# Side-chain changes in a minibinder against an Entamoeba hinge domain protein

A tyrosine stood out among the largely aliphatic and charged side chains of the helical site examined here. The target was a cleavage stimulation factor subunit 2 hinge domain-containing protein from Entamoeba, possibly represented by a single domain.

Target sequence: MQQPPQTGTKFATEKDVKQALDCIDKQQLLSAIEEVKKLVQTDRKKAKTILSENPSLAYGILEALHTMQMIDKQTYDALTGNNQ

Starting 63-residue minibinder: NFFAYAFKNLSSPMLILARIGERLIKFAIKSGRGEEARRYKKNLQKDENLDKLADVLEKAPIK

Structure prediction before any mutation:
């Protein structure tokens, strides 16, 4: 992403996301998302509480889903605060 | 501390995701985007947004 941060946009650029993900094995990333998916399926309230209390986790999940194309653009924009 | 608290109750796979988020937050702070990181945090604390994230996770095409 060549532009500086847009007003009301996410705090990480596409380059930052790629750097953070390049150090992580894709199988580990998929396994991690699978575990969080299972938690949502078995105890949605607990999952929401964990995500609320752990913003690093929630942000990592969101960016991982985006990188793996498992989240549509409209939803991603809404969650990152990029509602333009 | 913010990061230490985030990691205490997480399984090993969830720690991987938290480390990604931690790196991104650290990058934002070093780049002067700390206010954006706080706004993002507040946005993800809204119940409506947590529901959207939970829905996406439940539907994720992972076995």
């Amino acid at each position: 992403m060549q532009q500086p941060p847009q007003t009301g946009t996410k705090f990480a650029t596409e380059k930052d996301v790629k750097q953070a993900l390049d150090c992580i094995d894709k199988q580990q990333l998929l396994s991690a998302i699978e575990e969080v998916k299972k938690l949502v399926q078995t105890d949605r309230k607990k999952a929401k509480t964990i995500l609320s209390e752990n913003p690093s986790l929630a942000y990592g999940i969101l960016e991982a889903l985006h990188t793996m194309q498992m989240i549509d653009k409209q939803t991603y924009d809404a969650l990152t605060g990029n509602n333009q | 501390n913010f990061f230490a608290y985030a990691f205490k109750n997480l399984s090993s796979p969830m720690l991987i995701l938290a480390r990604i988020g931690e790196r991104l937050i650290k990058f934002a702070i070093k780049s002067g985007r700390g206010e954006e990181a706080r706004r993002y945090k507040k946005n993800l604390q809204k119940d409506e947004n947590l529901d959207k994230l939970a829905d996406v996770l439940e539907k994720a095409p992972i076995k």

Binder helix 1 lay against target residues including I24, A32 and Y59, and helix 2 ran past target F11, Y59 and L79. Helix 3 combined nonpolar packing with salt bridges to target R44 and K48. Each variant was compared with the template, the best design at that point. All structures, and every gain, loss or tie described, were computed estimates rather than measurements.

## 1. F27L+I62V

If tested, F27L+I62V was expected to come out ahead of the starting design. Binder L27 still lay against target D16, while V62 kept the contacts with target I33, E34 and M70 and the backbone hydrogen bond to K37. Smaller side chains thus reached the same partners, leaving the gain unexplained and neither change isolated. Both entered the template.

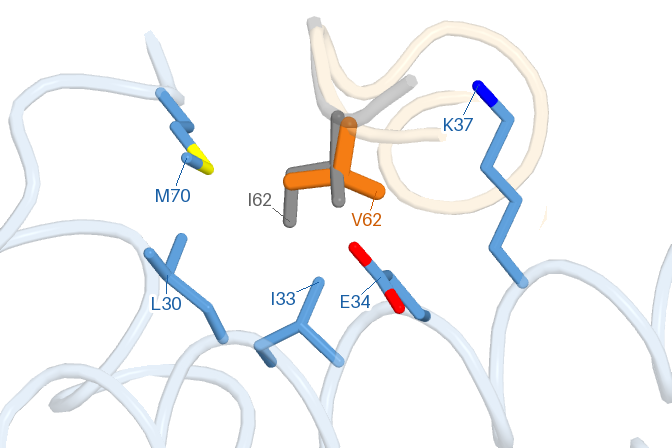
I62V near target L30, I33, E34, K37 and M70, with the old side chain in gray, the new one in orange and target residues in blue. The close-ups each come from a single predicted structure, whose polar contacts are dashed; only those that persist from model to model count as bonds in the text.

## 2. V56S

When V56S was introduced, the predicted complex was about as tight as before. Serine in binder helix 3 touched target I71 as valine had, suggesting that this contact did not require a branched nonpolar group. The template kept valine.

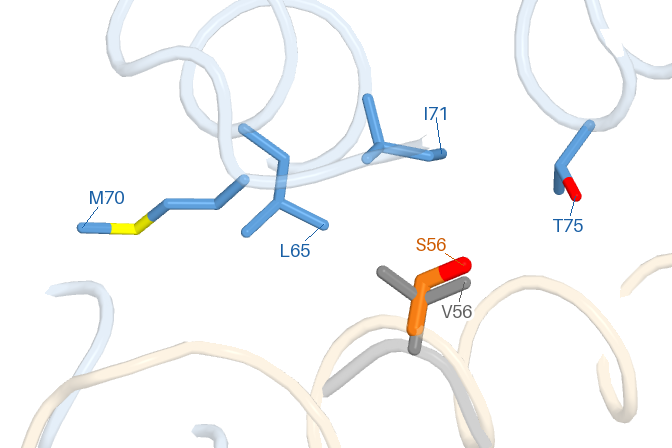
V56S with target L65, M70, I71 and T75.

## 3. F3V+K52N

Modeling suggested that, upon F3V+K52N, the binder retained its affinity. Position 3, in the binder's opening loop, had no lasting target contact with either side chain. In helix 3, the shorter asparagine only grazed target L79, where lysine had rested, so that contact appeared dispensable. Neither change was kept.

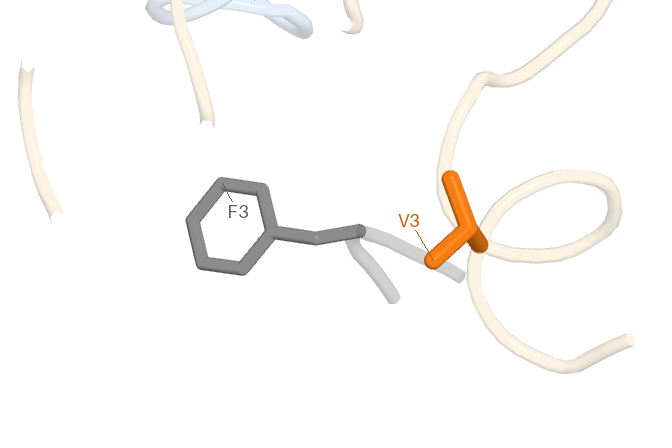
F3V, with the old binder laid onto the new pose and no target residue close enough to draw.

## 4. Y40I

A test of Y40I was expected to leave it level with the template. In binder helix 2, tyrosine had hydrogen-bonded to the backbone of target T9 and K10 and also touched F11, Y59, T80 and G81. Isoleucine kept only Y59 and T80, which suggested that the ring's wider reach added little net benefit. The template was unchanged.

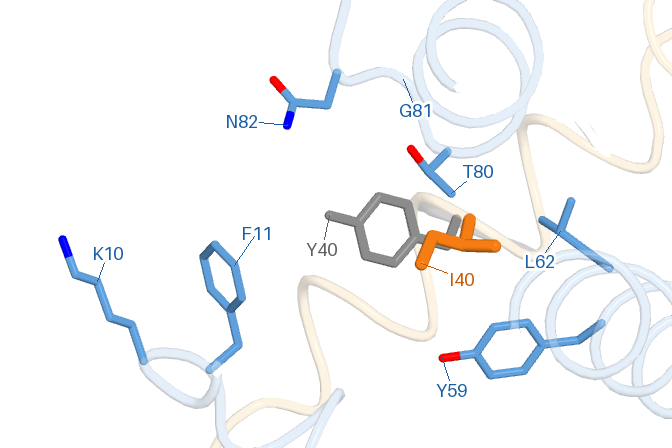
Y40I among target K10, F11, Y59, L62, T80 and G81.

## 5. K41L

With K41L introduced, the modeled complex was tighter. Lysine in binder helix 2 had touched target P55 and made a backbone hydrogen bond to Y59; leucine packed against both. A nonpolar side chain probably suited the proline and aromatic rings better than a charged one. Binder Q45 also gained a hydrogen bond to the target backbone, although N43 lost two. K41L was carried forward.

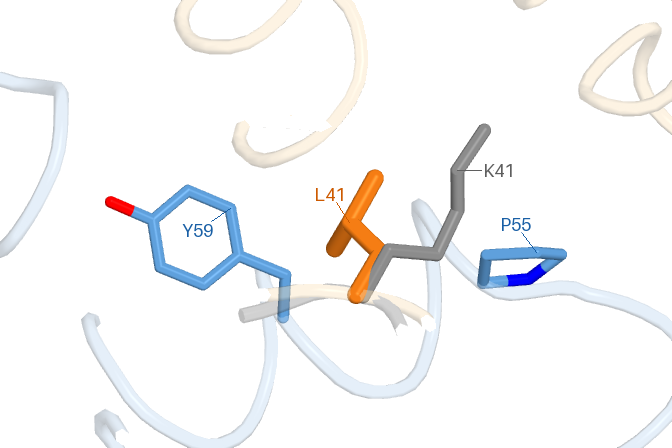
K41L beside target P55 and Y59.

## 6. L17Y+Y40I

Modeling indicated that L17Y+Y40I cost the binder affinity. L17, in binder helix 1, had sat against target A32, I33 and I61. Tyrosine additionally reached target L29, V36, G60 and A64 and hydrogen-bonded to the backbone, while binder I40 kept most of Y40's partners. Because Y40I alone had been neutral on the previous template, the likelier cause was a bulky, polar-tipped ring crowding a nonpolar site. The pair was dropped.

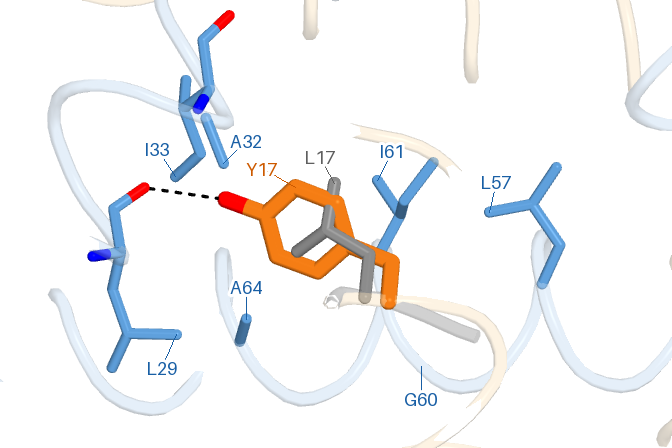
L17Y among target L29, A32, I33, G60, I61 and A64.

## 7. A37I

If tested, A37I was predicted to finish about even with the template. Alanine in binder helix 2 had touched target F11, whereas isoleucine met target Y59, as binder I25 now did too. One aromatic partner may simply have compensated for the other. The template retained alanine.

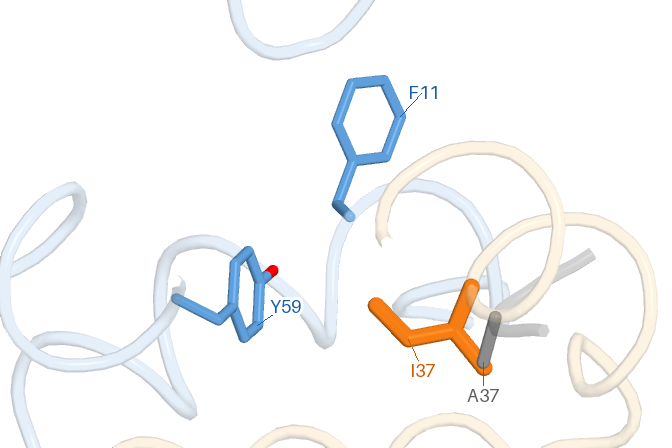
A37I with target F11 and Y59.

## 8. R33L+L53I

Introducing R33L+L53I made no appreciable difference to predicted binding. In binder helix 2, leucine replaced arginine's hydrogen bond to the target F11 backbone with packing against that residue. In helix 3, I53 only brushed target A58, I61 and L79, where leucine had sat firmly. The effects could have been small or offsetting, and neither change was adopted.

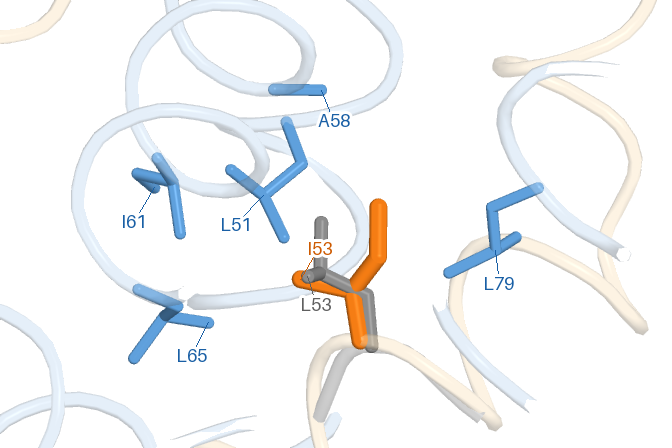
L53I near target L51, A58, I61, L65 and L79.

## 9. Y40R

In the models, the binder held its affinity upon Y40R. Arginine stayed against target F11 and T80 but gave up K10, Y59 and G81, while binder N43 regained hydrogen bonds to the backbone of target A78 and L79. An aromatic ring again seemed unnecessary at binder position 40. The template stood.

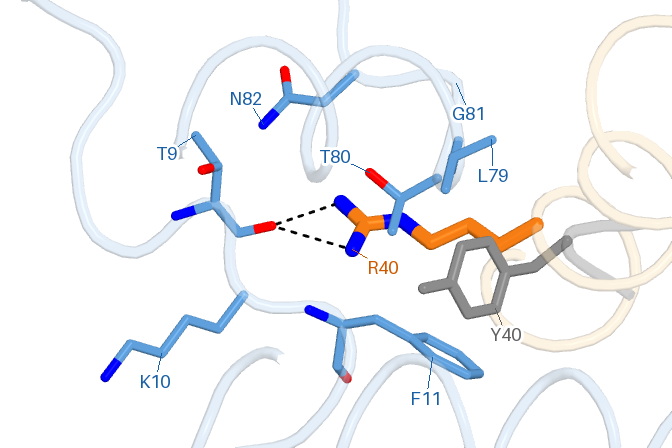
Y40R with target K10, F11, L79, T80 and G81.

## 10. A37I+Y40I

Put to a test, A37I+Y40I was expected to outperform the template. Binder position 37 switched from target F11 to Y59, and position 40 narrowed its contacts to target Y59 and T80. Binder R33 moved its hydrogen bond from target F11 to T13, and N43 bonded to the target backbone at A78 and L79.

Each change had been neutral alone, although Y40I was assessed singly only before K41L. Together with L41, the two isoleucines, about a helical turn apart, plausibly formed a continuous nonpolar surface around target Y59. Both were carried forward.

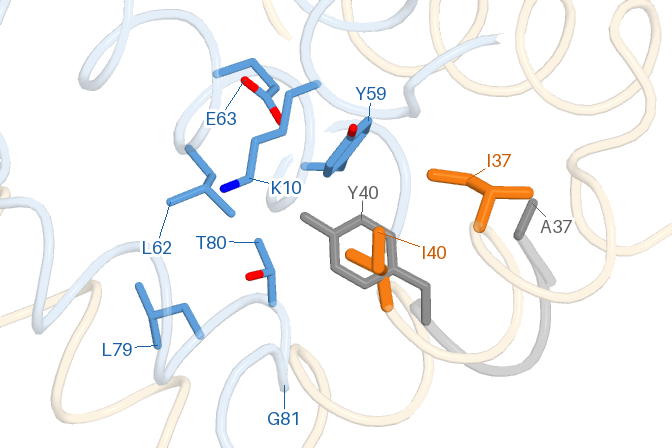
A37I+Y40I near target K10, Y59, L62, E63, L79 and T80.

## 11. L57F

When L57F was introduced, the computed complex was far weaker. Binder L57, in helix 3, had nestled among target V36, V40, I61 and L65. Phenylalanine kept these and added I33 and K37, but binder L17 lost target I33 and binder P61 lost target M70. The rigid ring probably overfilled the pocket and disturbed neighboring packing. Leucine stayed.

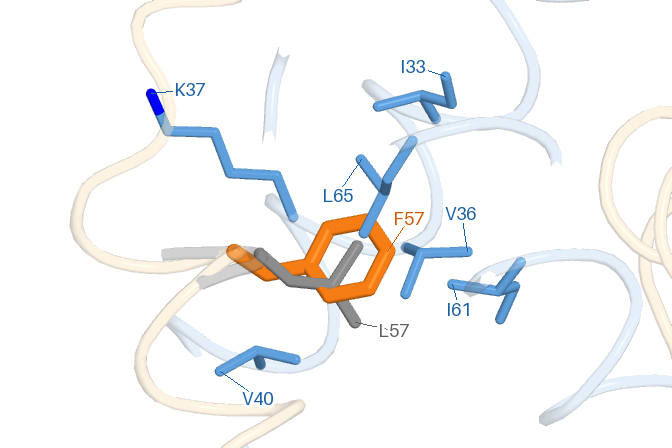
Binder L57F among target I33, V36, K37, V40, I61 and L65.

## 12. E36K+D51E

Modeling suggested that affinity was preserved upon E36K+D51E. Binder position 36, in helix 2, had no persistent target partner with either charge. In helix 3, glutamate reproduced aspartate's salt bridges to target R44 and K48, whose flexible side chains presumably accommodated the extra length. Neither change was retained.

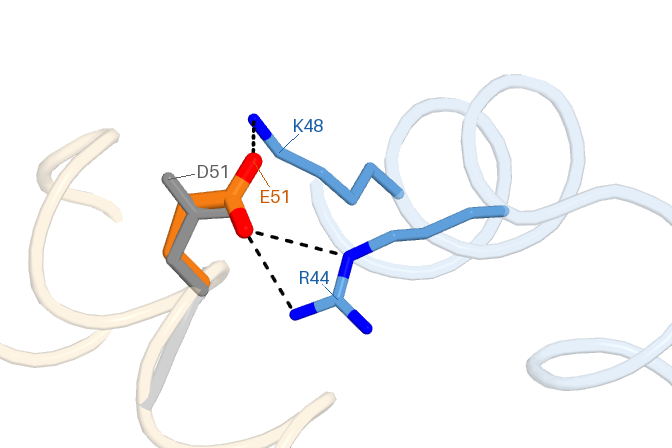
D51E with target R44 and K48.

## 13. I25V+P61L

If tested, I25V+P61L was expected to fall behind the template. I25, in binder helix 1, had packed against target S56 and Y59, whereas valine, one carbon smaller, scarcely reached Y59. In the binder's tail, replacing proline loosened the contact with target M70, and neighboring V62 lost its backbone hydrogen bond to target K37. Thinner packing, a more flexible tail or both could have been responsible. The pair was set aside.

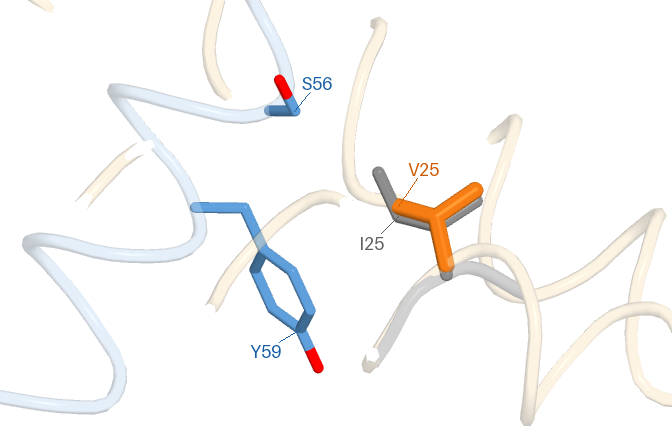
I25V beside target S56 and Y59.

## 14. R33K

With R33K in place, the predicted complex was essentially no tighter or weaker. Lysine lost arginine's hydrogen bond to target T13 and only skimmed F11 and A12. That bond probably contributed little, as is common where water competes for polar groups. The template kept arginine.

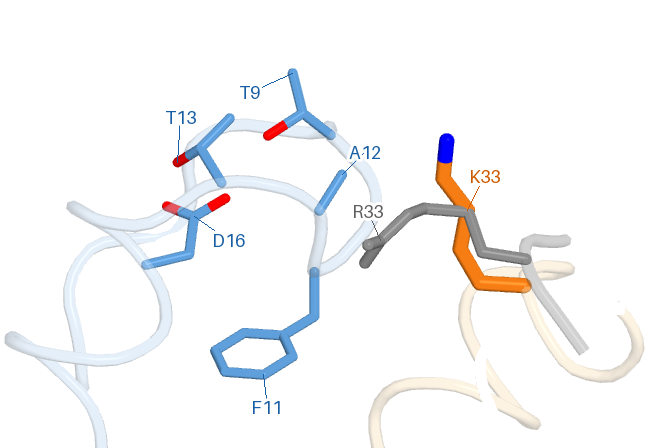
R33K near target T9, F11, A12, T13 and D16.

## 15. L57I+K63N

According to the models, the binder maintained its affinity upon L57I+K63N. Isoleucine kept target V36, V40 and I61 and exchanged L65 for K37, while the binder's last residue lost its contact with target E34. Set against L57F, this suggested that the pocket tolerated different branching more readily than aromatic bulk. The template did not change.

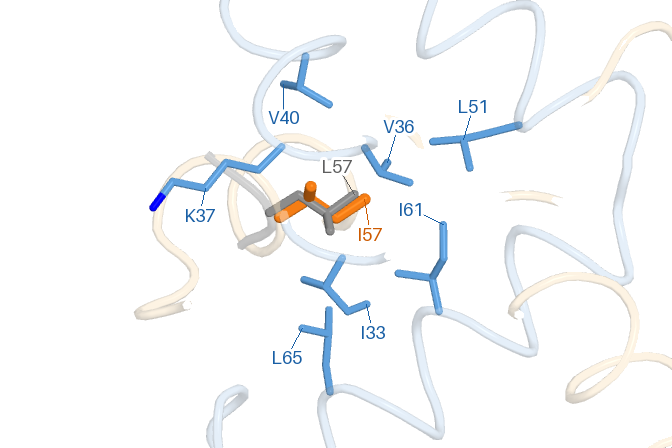
Binder L57I among target V36, K37, V40, I61 and L65.

## 16. Y5H+D55W

In a test, Y5H+D55W was expected to roughly match the template. Histidine in the binder's opening loop lightly touched target E53, where tyrosine had no stable contact. Tryptophan in helix 3 gave up the salt bridge to target R44 for a glancing touch, and binder D51 also lost its bridge to R44. The full set of ion pairs therefore seemed unnecessary. Neither change was taken up.

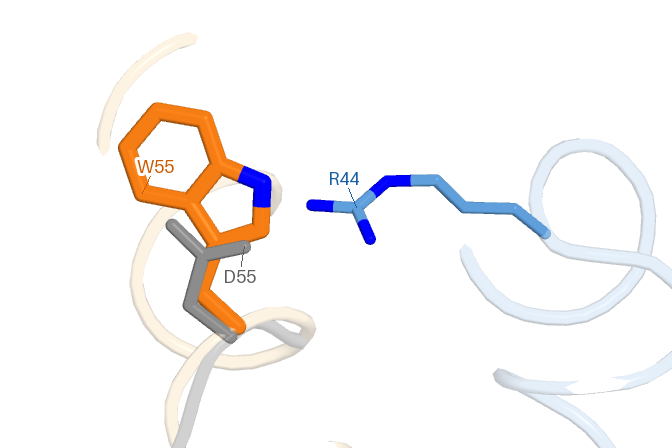
D55W beside target R44.

## 17. F7N+K63R

When F7N+K63R was introduced, the modeled complex was about equally tight. Binder position 7 lost its faint contacts with target N54 and S56. At position 63, lysine had rested on target E34, while arginine only brushed E34 and K38. Both loop positions appeared peripheral, and the template was kept.

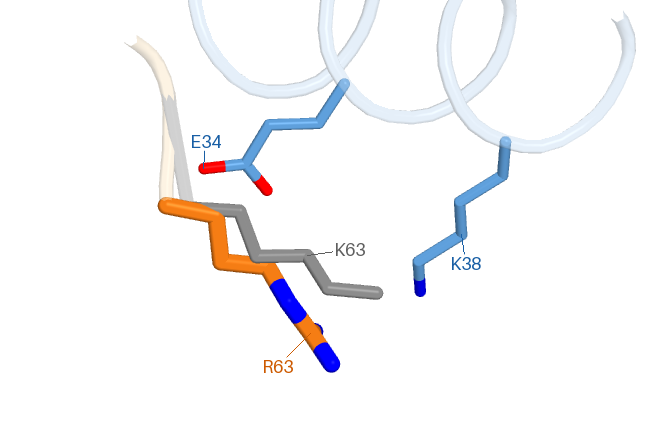
K63R with target E34 and K38.

## The best design and what the target favored

Variant 10 was the best design overall. It carried F27L+A37I+Y40I+K41L+I62V, had a confidently modeled interface and was predicted to be far better than the starting design.

Final sequence: NFFAYAFKNLSSPMLILARIGERLIKLAIKSGRGEEIRRILKNLQKDENLDKLADVLEKAPVK

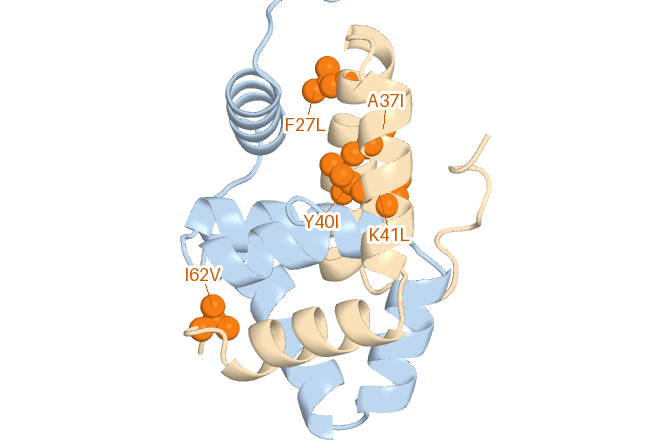
The final complex, with the target in pale blue, the binder in pale orange and side chains that differ from the start as orange spheres.

The predictions favored branched aliphatic side chains around target Y59: leucine at binder position 41 and isoleucines together at 37 and 40, alongside L24, I25 and L44. A second nonpolar region paired binder L17 with target A32, I33 and I61, and binder position 57 with target V36, V40 and I61, where leucine or isoleucine sufficed. The favored tail placed P61 and V62 against target M70, with a backbone hydrogen bond to target K37, although V62 was assessed only together with L27.

Acidic residues in binder helix 3 complemented target R44 and K48, but not every salt bridge appeared necessary. Binder positions 3, 5, 7, 33, 36, 52, 55, 56 and 63 tolerated the replacements tried without predicted benefit.

The predictions most strongly disfavored phenylalanine at binder position 57. On the less direct evidence of paired changes, they also argued against tyrosine at 17, and against shortening I25 while replacing P61. Both aromatic replacements touched more of the target yet belonged to poorer variants, so the models appeared to favor side chains that fitted the available space over those that merely reached more neighbors.